The target is a flavin reductase family protein from Alphaproteobacteria.

Target sequence: MTPELNSAFKAAMRRLAATVTVLSTTAENGSRHGMTATAVTSVSADPPAVLACVNRSAALHAQLGLGRRLCINLLHCSQQRLSEVFAGGMEGDIRFNEGDWLNNAEGVPYLADAQANIFCEIEALHAYGTHSVCIGRVTSAVCRADVAPLVYQDGTYMCTGPLVE

Starting minibinder sequence: HKNYKDLSPEEKEKAAEEYMKEAKKQVQELLKNPEGFSKEFNKKHGLDPEKVLTATDLIKFFRDQAEKIGMDFDNQADKYFPFFF

Predicted complex (target, then binder):
């Protein structure tokens, strides 16, 4: 990839505003894993399905596999610190001391005060370049009553608001 | 002691890698102790010692410093700060 293309691509992607999430799961040995991600979107309404792109070098990537479960925790706009803690600035289970983390009945960690929790079971995992495209069938979703997502754009965290007329 | 711009390409690459490793180390220290790290960091750099820094604030500081000396911070940012870039 040329330096010119690399710079242009990064500049373009910095304009793509994205809701910030933390992906969370548990390893077979019971340890908790999580990582901040913005490459998350819906894929299908029937079955309900979501997609996440996960860097193959991330520790969480090793926990992905067909039939494995994870939670997509959409962050509230007050939760910038959680995003930074899980974005590769800290390592290990100590990260789960930030925020109110619980486990569901299947043992999947989730953030209790997130904007939303989307629980899924992985049904497809396809490597492409530096990442794997992970498709999860949604098994449960819980939403916080107020709608105030954390957004990241051009190196800046922000809340959202309606257009002013 | 040479200016970064006068370094050979090999020396520049090594200096940039060392700079990025140090930046990442300090971001990790900040996240472990935001108030304590911010107070000492801001005092050292002549900034408001009462401001509690975020990781984003600190990364921007290092990016700005690298730019001033002609070091391409963004070239290695994906390796050291993959979410932030």
């Amino acid at each position: 990839m040329t330096p010119e293309l690399n710079s242009a691509f990064k500049a373009a992607m910095r304009r793509l505003a994205a809701t910030v999430t933390v992906l969370s799961t548990t390893a077979e040995n019971g340890s908790r894993h999580g990582m901040t991600a913005t490459a998350v979107t819906s894929v299908s309404a029937d079955p309900p399905a979501v997609l996440a792109c996960v860097n193959r070098s991330a520790a969480l990537h090793a926990q992905l596999g067909l039939g494995r479960r994870l939670c997509i925790n959409l962050l509230h706009c007050s939760q910038q610190r959680l995003s930074e803690v899980f974005a590769g600035g800290m390592e290990g289970d100590i990260r789960f001391n930030e925020g109110d983390w619980l486990n569901n009945a299947e043992g999947v960690p989730y953030l209790a005060d997130a904007q939303a929790n989307i629980f899924c079971e992985i049904e497809a995992l396809h490597a492409y370049g530096t990442h794997s495209v992970c498709i999860g069938r949604v098994t449960s979703a819980v939403c916080r009553a107020d709608v105030a997502p954390l957004v990241y754009q051009d190196g800046t965290y922000m809340c959202t608001g309606p257009l002013v007329e | 002691h040479k200016n970064y711009k006068d370094l050979s390409p090999e020396e520049k690459e090594k200096a940039a890698e060392e700079y990025m490793k140090e930046a990442k180390k300090q971001v990790q220290e900040l996240l472990k102790n935001p108030e304590g790290f911010s107070k000492e960091f801001n005092k050292k750099h002549g900034l408001d010692p009462e401001k509690v820094l975020t990781a984003t604030d600190l990364i921007k500081f290092f990016r700005d410093q690298a730019e001033k000396i002609g070091m391409d911070f963004d070239n290695q940012a994906d390796k050291y700060f993959p979410f932030f870039f």

All the structures and binding effects described here come from computation, so none should be taken as an experimental result.

## Trial 1: Positions 31 and 83

We begin with two swaps in the binder, Leu31→Pro/Phe83→Trp. Leu31, in the first helix, rests against the target's Glu84, Gly89 and Met90, and its backbone hydrogen-bonds to Arg81. Phe83, in the binder's tail, nestles among the target's Val20, Thr36, Thr38, Ala87, Tyr152 and Tyr157.

Predicted affinity is far lower, and the binder can no longer be placed reliably on the target. Proline may distort the helix, or tryptophan may overfill its site, but we cannot separate the two. The starting design remains our reference, the best so far and the one we build on.

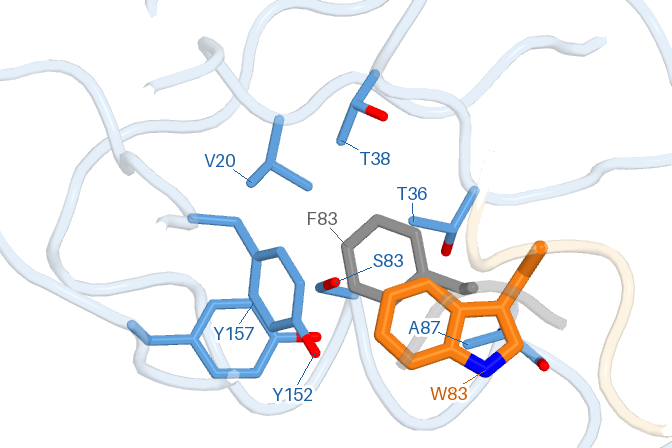
Phe83→Trp, with the old side chain in gray, the new one in orange, and target residues including Thr36, Thr38, Tyr152 and Tyr157 in blue. Each close-up shows one of several predicted models, with close polar atoms joined by dashes; the discussion ignores those that don't recur across predictions.

## Trial 2: Position 55

Ala55→Ser adds a hydroxyl in the binder's third helix. The alanine lies against the target's Glu84 and hydrogen-bonds to it through the backbone.

Computed binding goes down, so we keep alanine. There is no dependable model of the complex to inspect, but perhaps this close contact leaves a hydroxyl poorly accommodated.

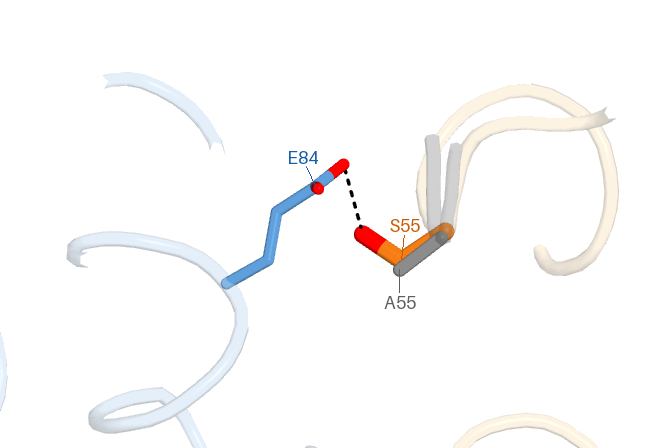
Ala55→Ser beside the target's Glu84.

## Trial 3: Position 32

Back in the first helix, we have Lys32→Tyr. The lysine only grazes the target's Met90.

This design scores above the reference and takes its place. Tyr32 lies against the target's Met90 and Ile94 and hydrogen-bonds to the backbone of Glu91, while the binder's Phe83 loses contact with target Val20. Tyrosine probably suits this spot because it offers both a ring to cover nonpolar side chains and a polar group to meet the backbone.

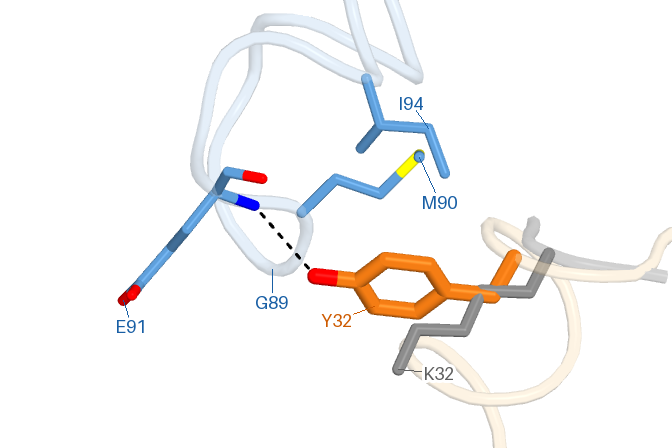
Lys32→Tyr with the target's Met90, Glu91 and Ile94.

## Trial 4: Position 31

Now consider the same side chain one position earlier, Leu31→Tyr. In the reference, this leucine touches the target's Glu84 and Met90, with its backbone bonded to Arg81.

The swap is predicted to be very harmful, and leucine stays. No trustworthy bound arrangement emerges. The ring could be too bulky for the space, or its hydroxyl could be buried without a partner.

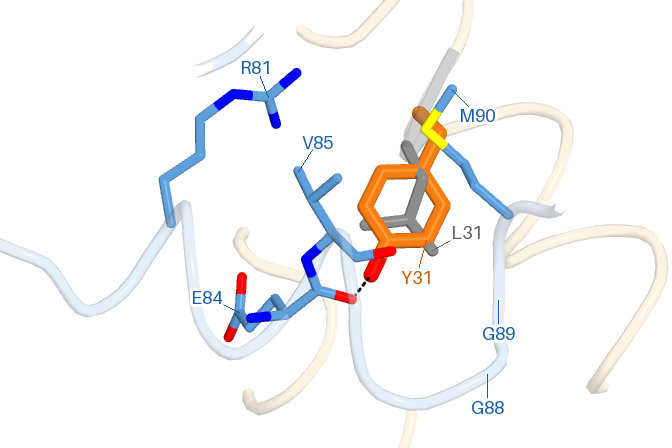
Leu31→Tyr among target residues including Arg81, Glu84, Val85 and Met90.

## Trial 5: Position 31 again

Leu31→Phe gives us the ring without the hydroxyl, replacing the same leucine next to the target's Arg81, Glu84 and Met90.

Computed binding goes down sharply, again with no reliable placement, and the swap is dropped. So the hydroxyl alone cannot account for the previous result. More likely, this space fits a branched leucine and cannot take a broad, rigid ring.

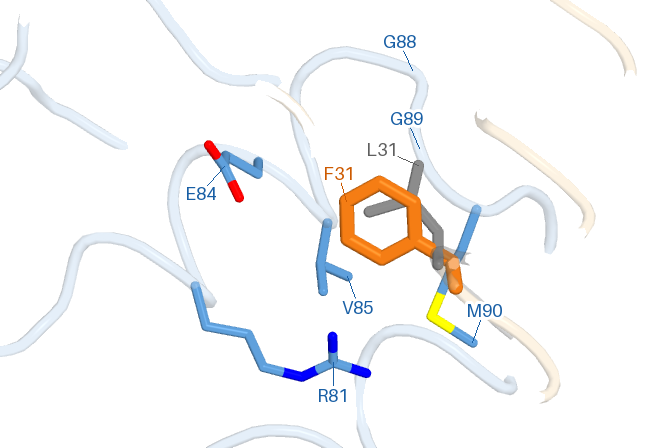
Leu31→Phe with the target's Arg81, Glu84, Val85 and Met90.

## Trial 6: Position 28

One turn back along the binder's first helix comes Gln28→Phe. The glutamine sits against Gly89 in a target loop.

Predicted affinity is lower, and the reference stands. Phe28 touches the target's Gly89 and Met90, and binder Leu31 picks up target Val85, but binder Tyr32 loses its hydrogen bond to target Glu91. The ring may nudge the helix out of its preferred position, costing more than the added contact is worth.

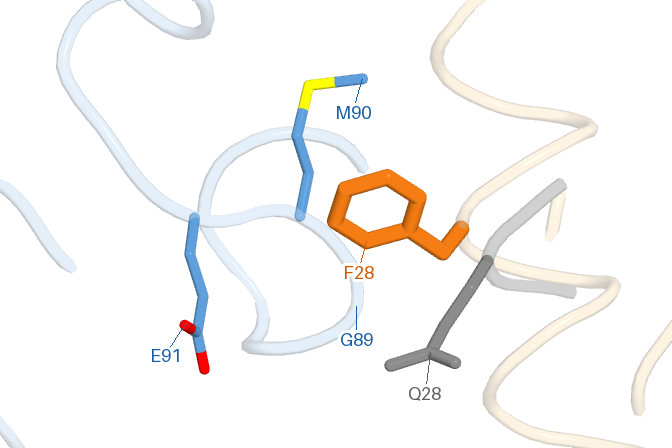
Gln28→Phe near the target's Gly89, Met90 and Glu91.

## Trial 7: Positions 32 and 85

Here we have a pair, Tyr32→Asn/Phe85→Tyr. The binder's Tyr32 covers the target's Met90 and Ile94 and bonds to Glu91. Phe85, at the very end of the binder, just brushes target Arg14.

The pair scores below the reference and is set aside. Asn32 hardly reaches target Met90, Tyr85 still only brushes Arg14, and binder Leu31 gains contact with target Val85. The lost tyrosine contacts look like the cause, though this trial alone cannot establish that.

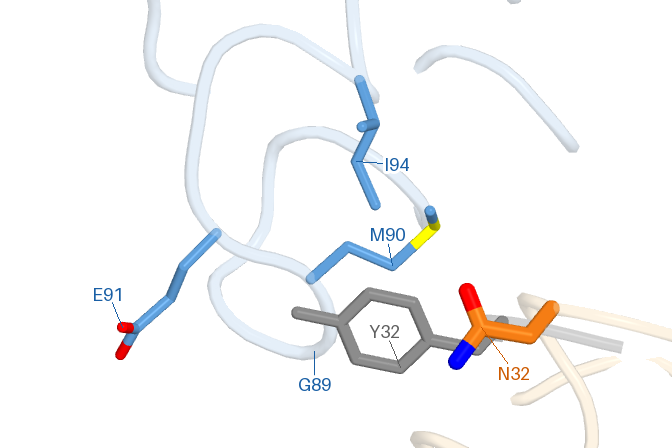
Tyr32→Asn facing the target's Met90, Glu91 and Ile94.

## Trial 8: Position 67

Glu67→Asp shortens an acidic side chain in the binder's third helix. The glutamate has no lasting contact with the target.

The swap is predicted to be harmless, though it brings no gain and is not carried forward. Aspartate makes no lasting contact either, so presumably the interface has little change to respond to.

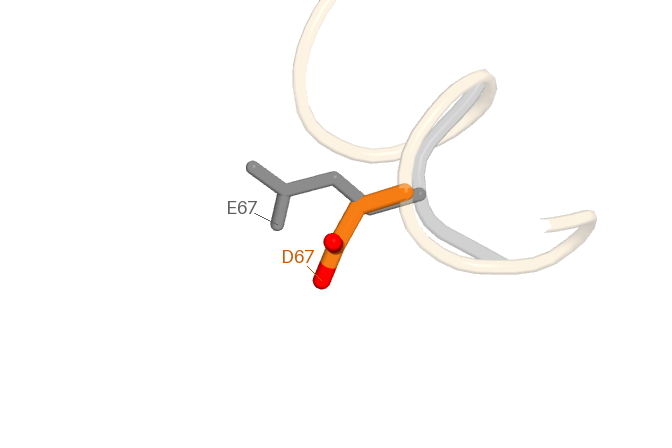
Glu67→Asp, with no target residue near enough to show.

## Trial 9: Position 32

Now Tyr32→Asn comes by itself, replacing the side chain that meets the target's Met90, Ile94 and Glu91 backbone.

Computed binding goes down, and we keep tyrosine. Asn32 makes only glancing contact with Met90. Binder Leu31 again gains target Val85, while binder Pro34 comes away from target Arg81. This swap is therefore enough to cause a loss, probably because asparagine is too short and polar to cover the nonpolar patch.

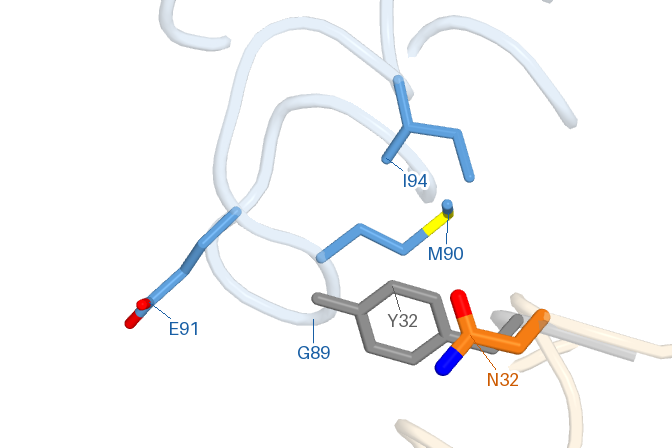
Tyr32→Asn with the target's Gly89, Met90, Glu91 and Ile94.

## Trial 10: Positions 56 and 85

Next is Thr56→Ile/Phe85→Gln. Thr56, in the binder's third helix, hydrogen-bonds to the target's Glu84 through both backbone and side chain. The binder's Phe85 skims target Arg14.

Predicted affinity is higher, and both swaps enter the reference. Ile56 gives up the side-chain bond, keeps the backbone one, and leans on the target's Tyr157. Gln85 makes a backbone hydrogen bond to Arg14. Elsewhere, binder Lys60 bonds to the backbone of target Gly155, and binder Phe84 also reaches Tyr157. Better nonpolar packing around that ring is a plausible explanation, but neither swap is tested alone, so the credit belongs to the pair.

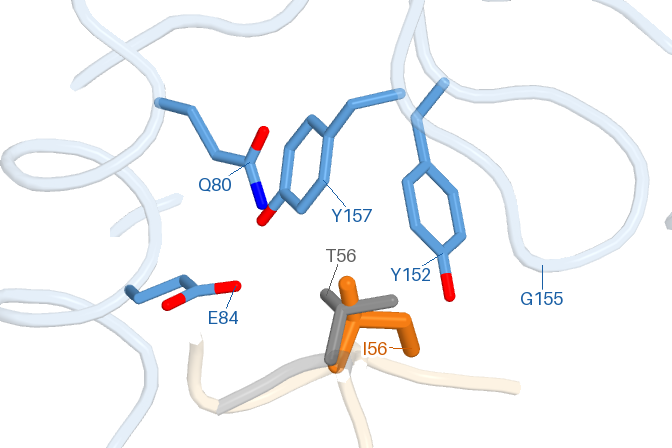
Thr56→Ile near the target's Glu84, Gly155 and Tyr157.

## Trial 11: Position 32

Tyr32→Lys puts the starting residue back into our updated binder. The tyrosine is still in contact with the target's Met90, Glu91 and Ile94.

The reversal is predicted to be harmful, and tyrosine remains. Lys32 scarcely meets Met90, and the binder's Gln28 loses both its packing on target Gly89 and the hydrogen bond it makes to that backbone in the reference. The tyrosine may thus help seat the neighboring turn of helix, besides making its own contacts.

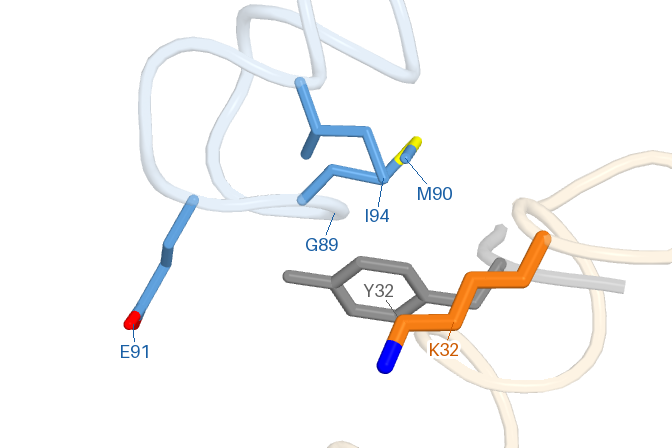
Tyr32→Lys opposite the target's Gly89, Met90, Glu91 and Ile94.

## Trial 12: Position 55

With Ala55→Tyr we return to the binder's third helix, where the alanine's methyl group and backbone both meet the target's Glu84.

This design scores far below the reference and is discarded. Its position on the target is uncertain, so we can only infer that the ring crowds the approach to Glu84. Together with the serine result, this suggests a preference for something both small and nonpolar.

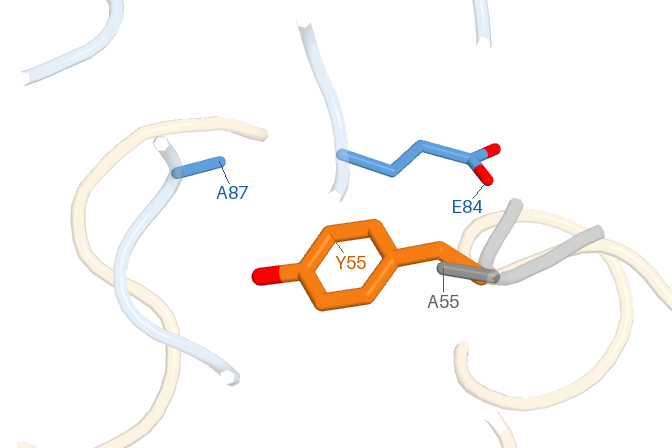
Ala55→Tyr beside the target's Glu84 and Ala87.

## Trial 13: Position 28

Gln28→Ser puts a shorter polar residue in the binder's first helix. The glutamine rests on the target's Gly89 and hydrogen-bonds to its backbone.

Computed binding goes up, giving us a new reference. Ser28 retains the hydrogen bond without the packing. A short side chain may make that bond with less crowding and less loss of flexibility, which would also fit the poorer result with phenylalanine.

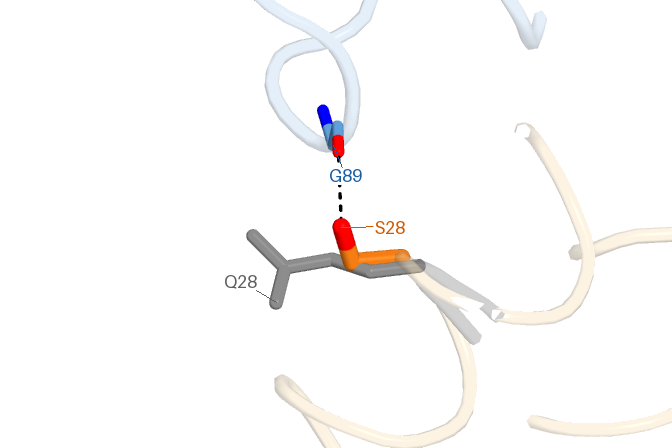
Gln28→Ser next to the target's Gly89.

## Trial 14: Positions 56 and 85

Ile56→Phe/Gln85→Trp brings two aromatic residues into the binder. Ile56 touches the target's Tyr157 and bonds through its backbone to Glu84. In the current reference, Gln85 only grazes the target's Arg14 and Tyr152.

Predicted affinity is lower, and neither swap is kept. Phe56 holds the backbone bond and spreads over the target's Gly155, Thr156 and Tyr157, while Trp85 hardly engages Arg14. Notice that binder Lys60 loses its bond to Gly155. The new ring at 56 may displace it, although tryptophan could share the blame.

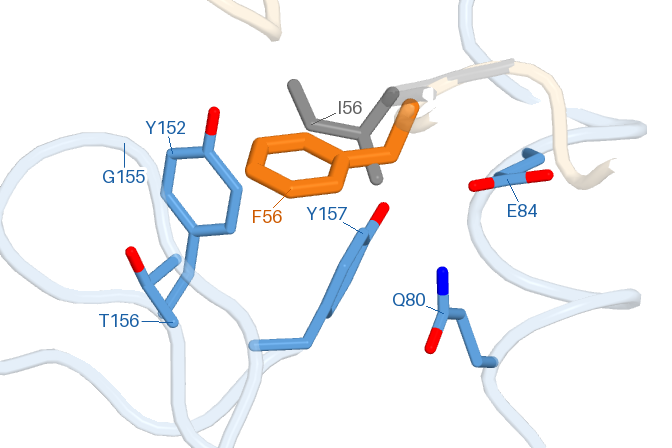
Ile56→Phe with the target's Glu84, Gly155, Thr156 and Tyr157.

## Trial 15: Positions 32 and 85

Now take Tyr32→Asn/Gln85→Asp. The binder's Tyr32 engages the target's Met90, Glu91 and Ile94, while its Gln85 lightly touches target Arg14 and Tyr152.

Computed binding goes down a long way, so the reference is unchanged. Asn32 merely skims Met90 and Ile94, and Asp85 makes a backbone hydrogen bond to Arg14. The drop is larger than with Tyr32→Asn alone, hinting that aspartate adds a cost, but that earlier trial had a different reference. The contacts do not explain the extra loss.

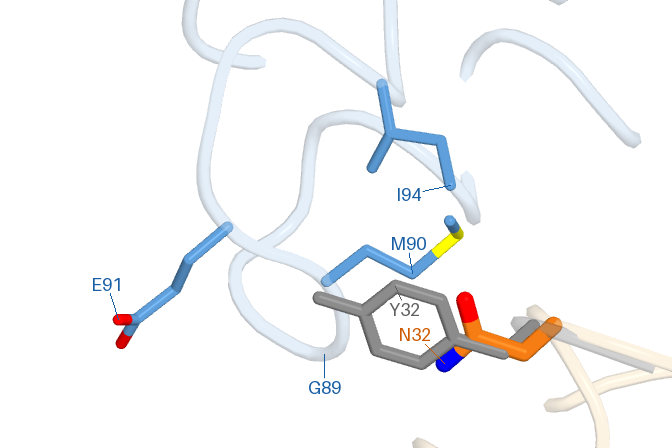
Tyr32→Asn alongside the target's Met90, Glu91 and Ile94.

## Trial 16: Position 24

Lys24→Tyr lies earlier in the binder's first helix, where the lysine makes faint contact with the target's Gly88 and Gly89.

Predicted affinity is about the same, and we stay with lysine. Tyr24 does settle against Gly89 and hydrogen-bond to its backbone. Perhaps these contacts at the rim of the interface only repay the cost of displacing water.

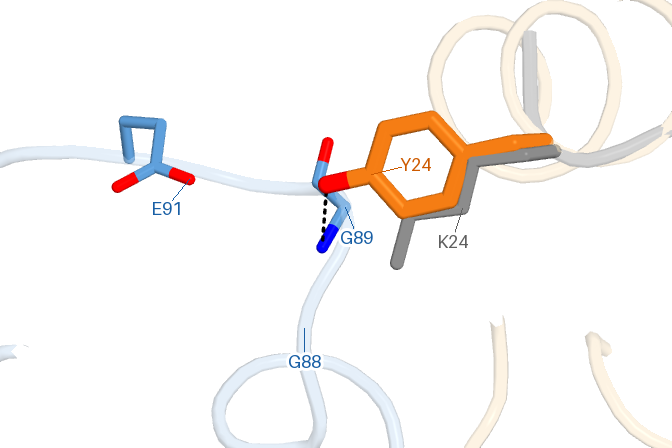
Lys24→Tyr near the target's Gly88, Gly89 and Glu91.

## Trial 17: Position 56

Ile56→Glu places a charge in the binder's third helix. The isoleucine lies on the target's Tyr157, with its backbone bonded to Glu84.

The swap is predicted to be harmful, so isoleucine stays. Glu56 keeps those contacts and adds hydrogen bonds to the target's Gln80 and the backbone of Tyr157. However, it brings a negative charge close to target Glu84, and binder Lys60 loses its bond to target Gly155. The repulsion and the lost bond probably outweigh the gains.

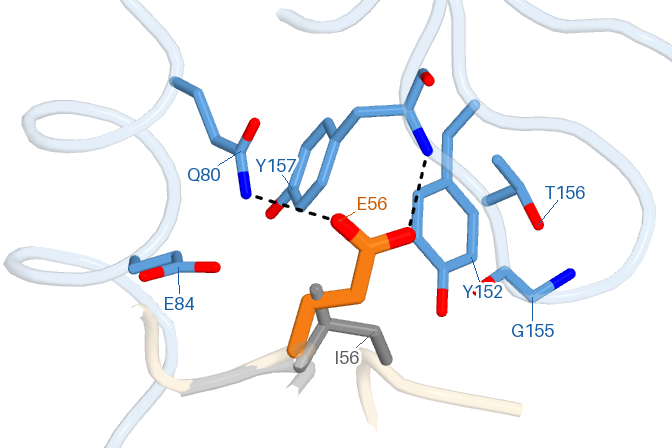
Ile56→Glu among the target's Gln80, Glu84, Gly155 and Tyr157.

## What the predictions favor

The best design overall is the reference from trial 13. It carries Gln28→Ser/Lys32→Tyr/Thr56→Ile/Phe85→Gln, scores far above the start, and has a confidently predicted interface.

Final sequence: HKNYKDLSPEEKEKAAEEYMKEAKKQVSELLYNPEGFSKEFNKKHGLDPEKVLTAIDLIKFFRDQAEKIGMDFDNQADKYFPFFQ

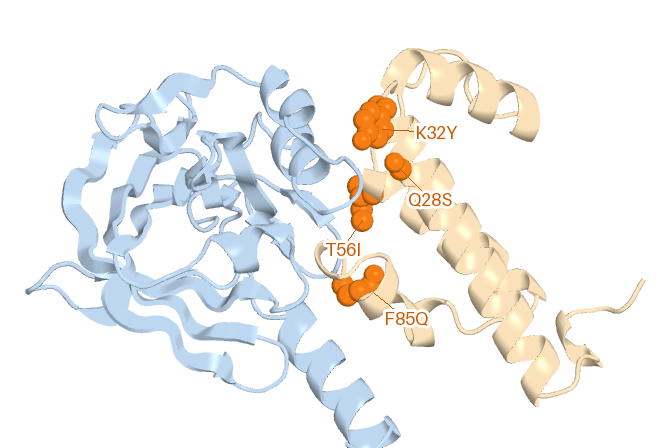
The final complex, with the target in pale blue, the binder in pale orange, and side chains that differ from the start as orange spheres.

So what does this target want? Along the binder's first helix, the predictions favor a small polar serine at 28 for the backbone of target Gly89, leucine at 31 against target Glu84 and Met90, and tyrosine at 32 to cover target Met90 and Ile94 while bonding to Glu91.

In the binder's third helix, they favor alanine at 55 and a medium-sized nonpolar residue at 56, where isoleucine arrives together with Gln85. The backbones at 55 and 56 hold the target's Glu84, and binder Lys60 reaches target Gly155.

The binder's Phe83 and Phe84 supply aromatic packing around the target's Ala87 and Tyr157, its Pro34 rests on target Arg81, and its Asp78 forms a salt bridge with target Lys10. None of these is swapped alone, so their individual needs remain open.

As for what to avoid in the binder, the predictions argue against aromatic rings at 31 and 55 above all, and also against phenylalanine at 28, asparagine or lysine at 32, serine at 55, and a negative charge at 56. Here they favor a side chain that fits its site and preserves neighboring hydrogen bonds over one that simply touches more of the target.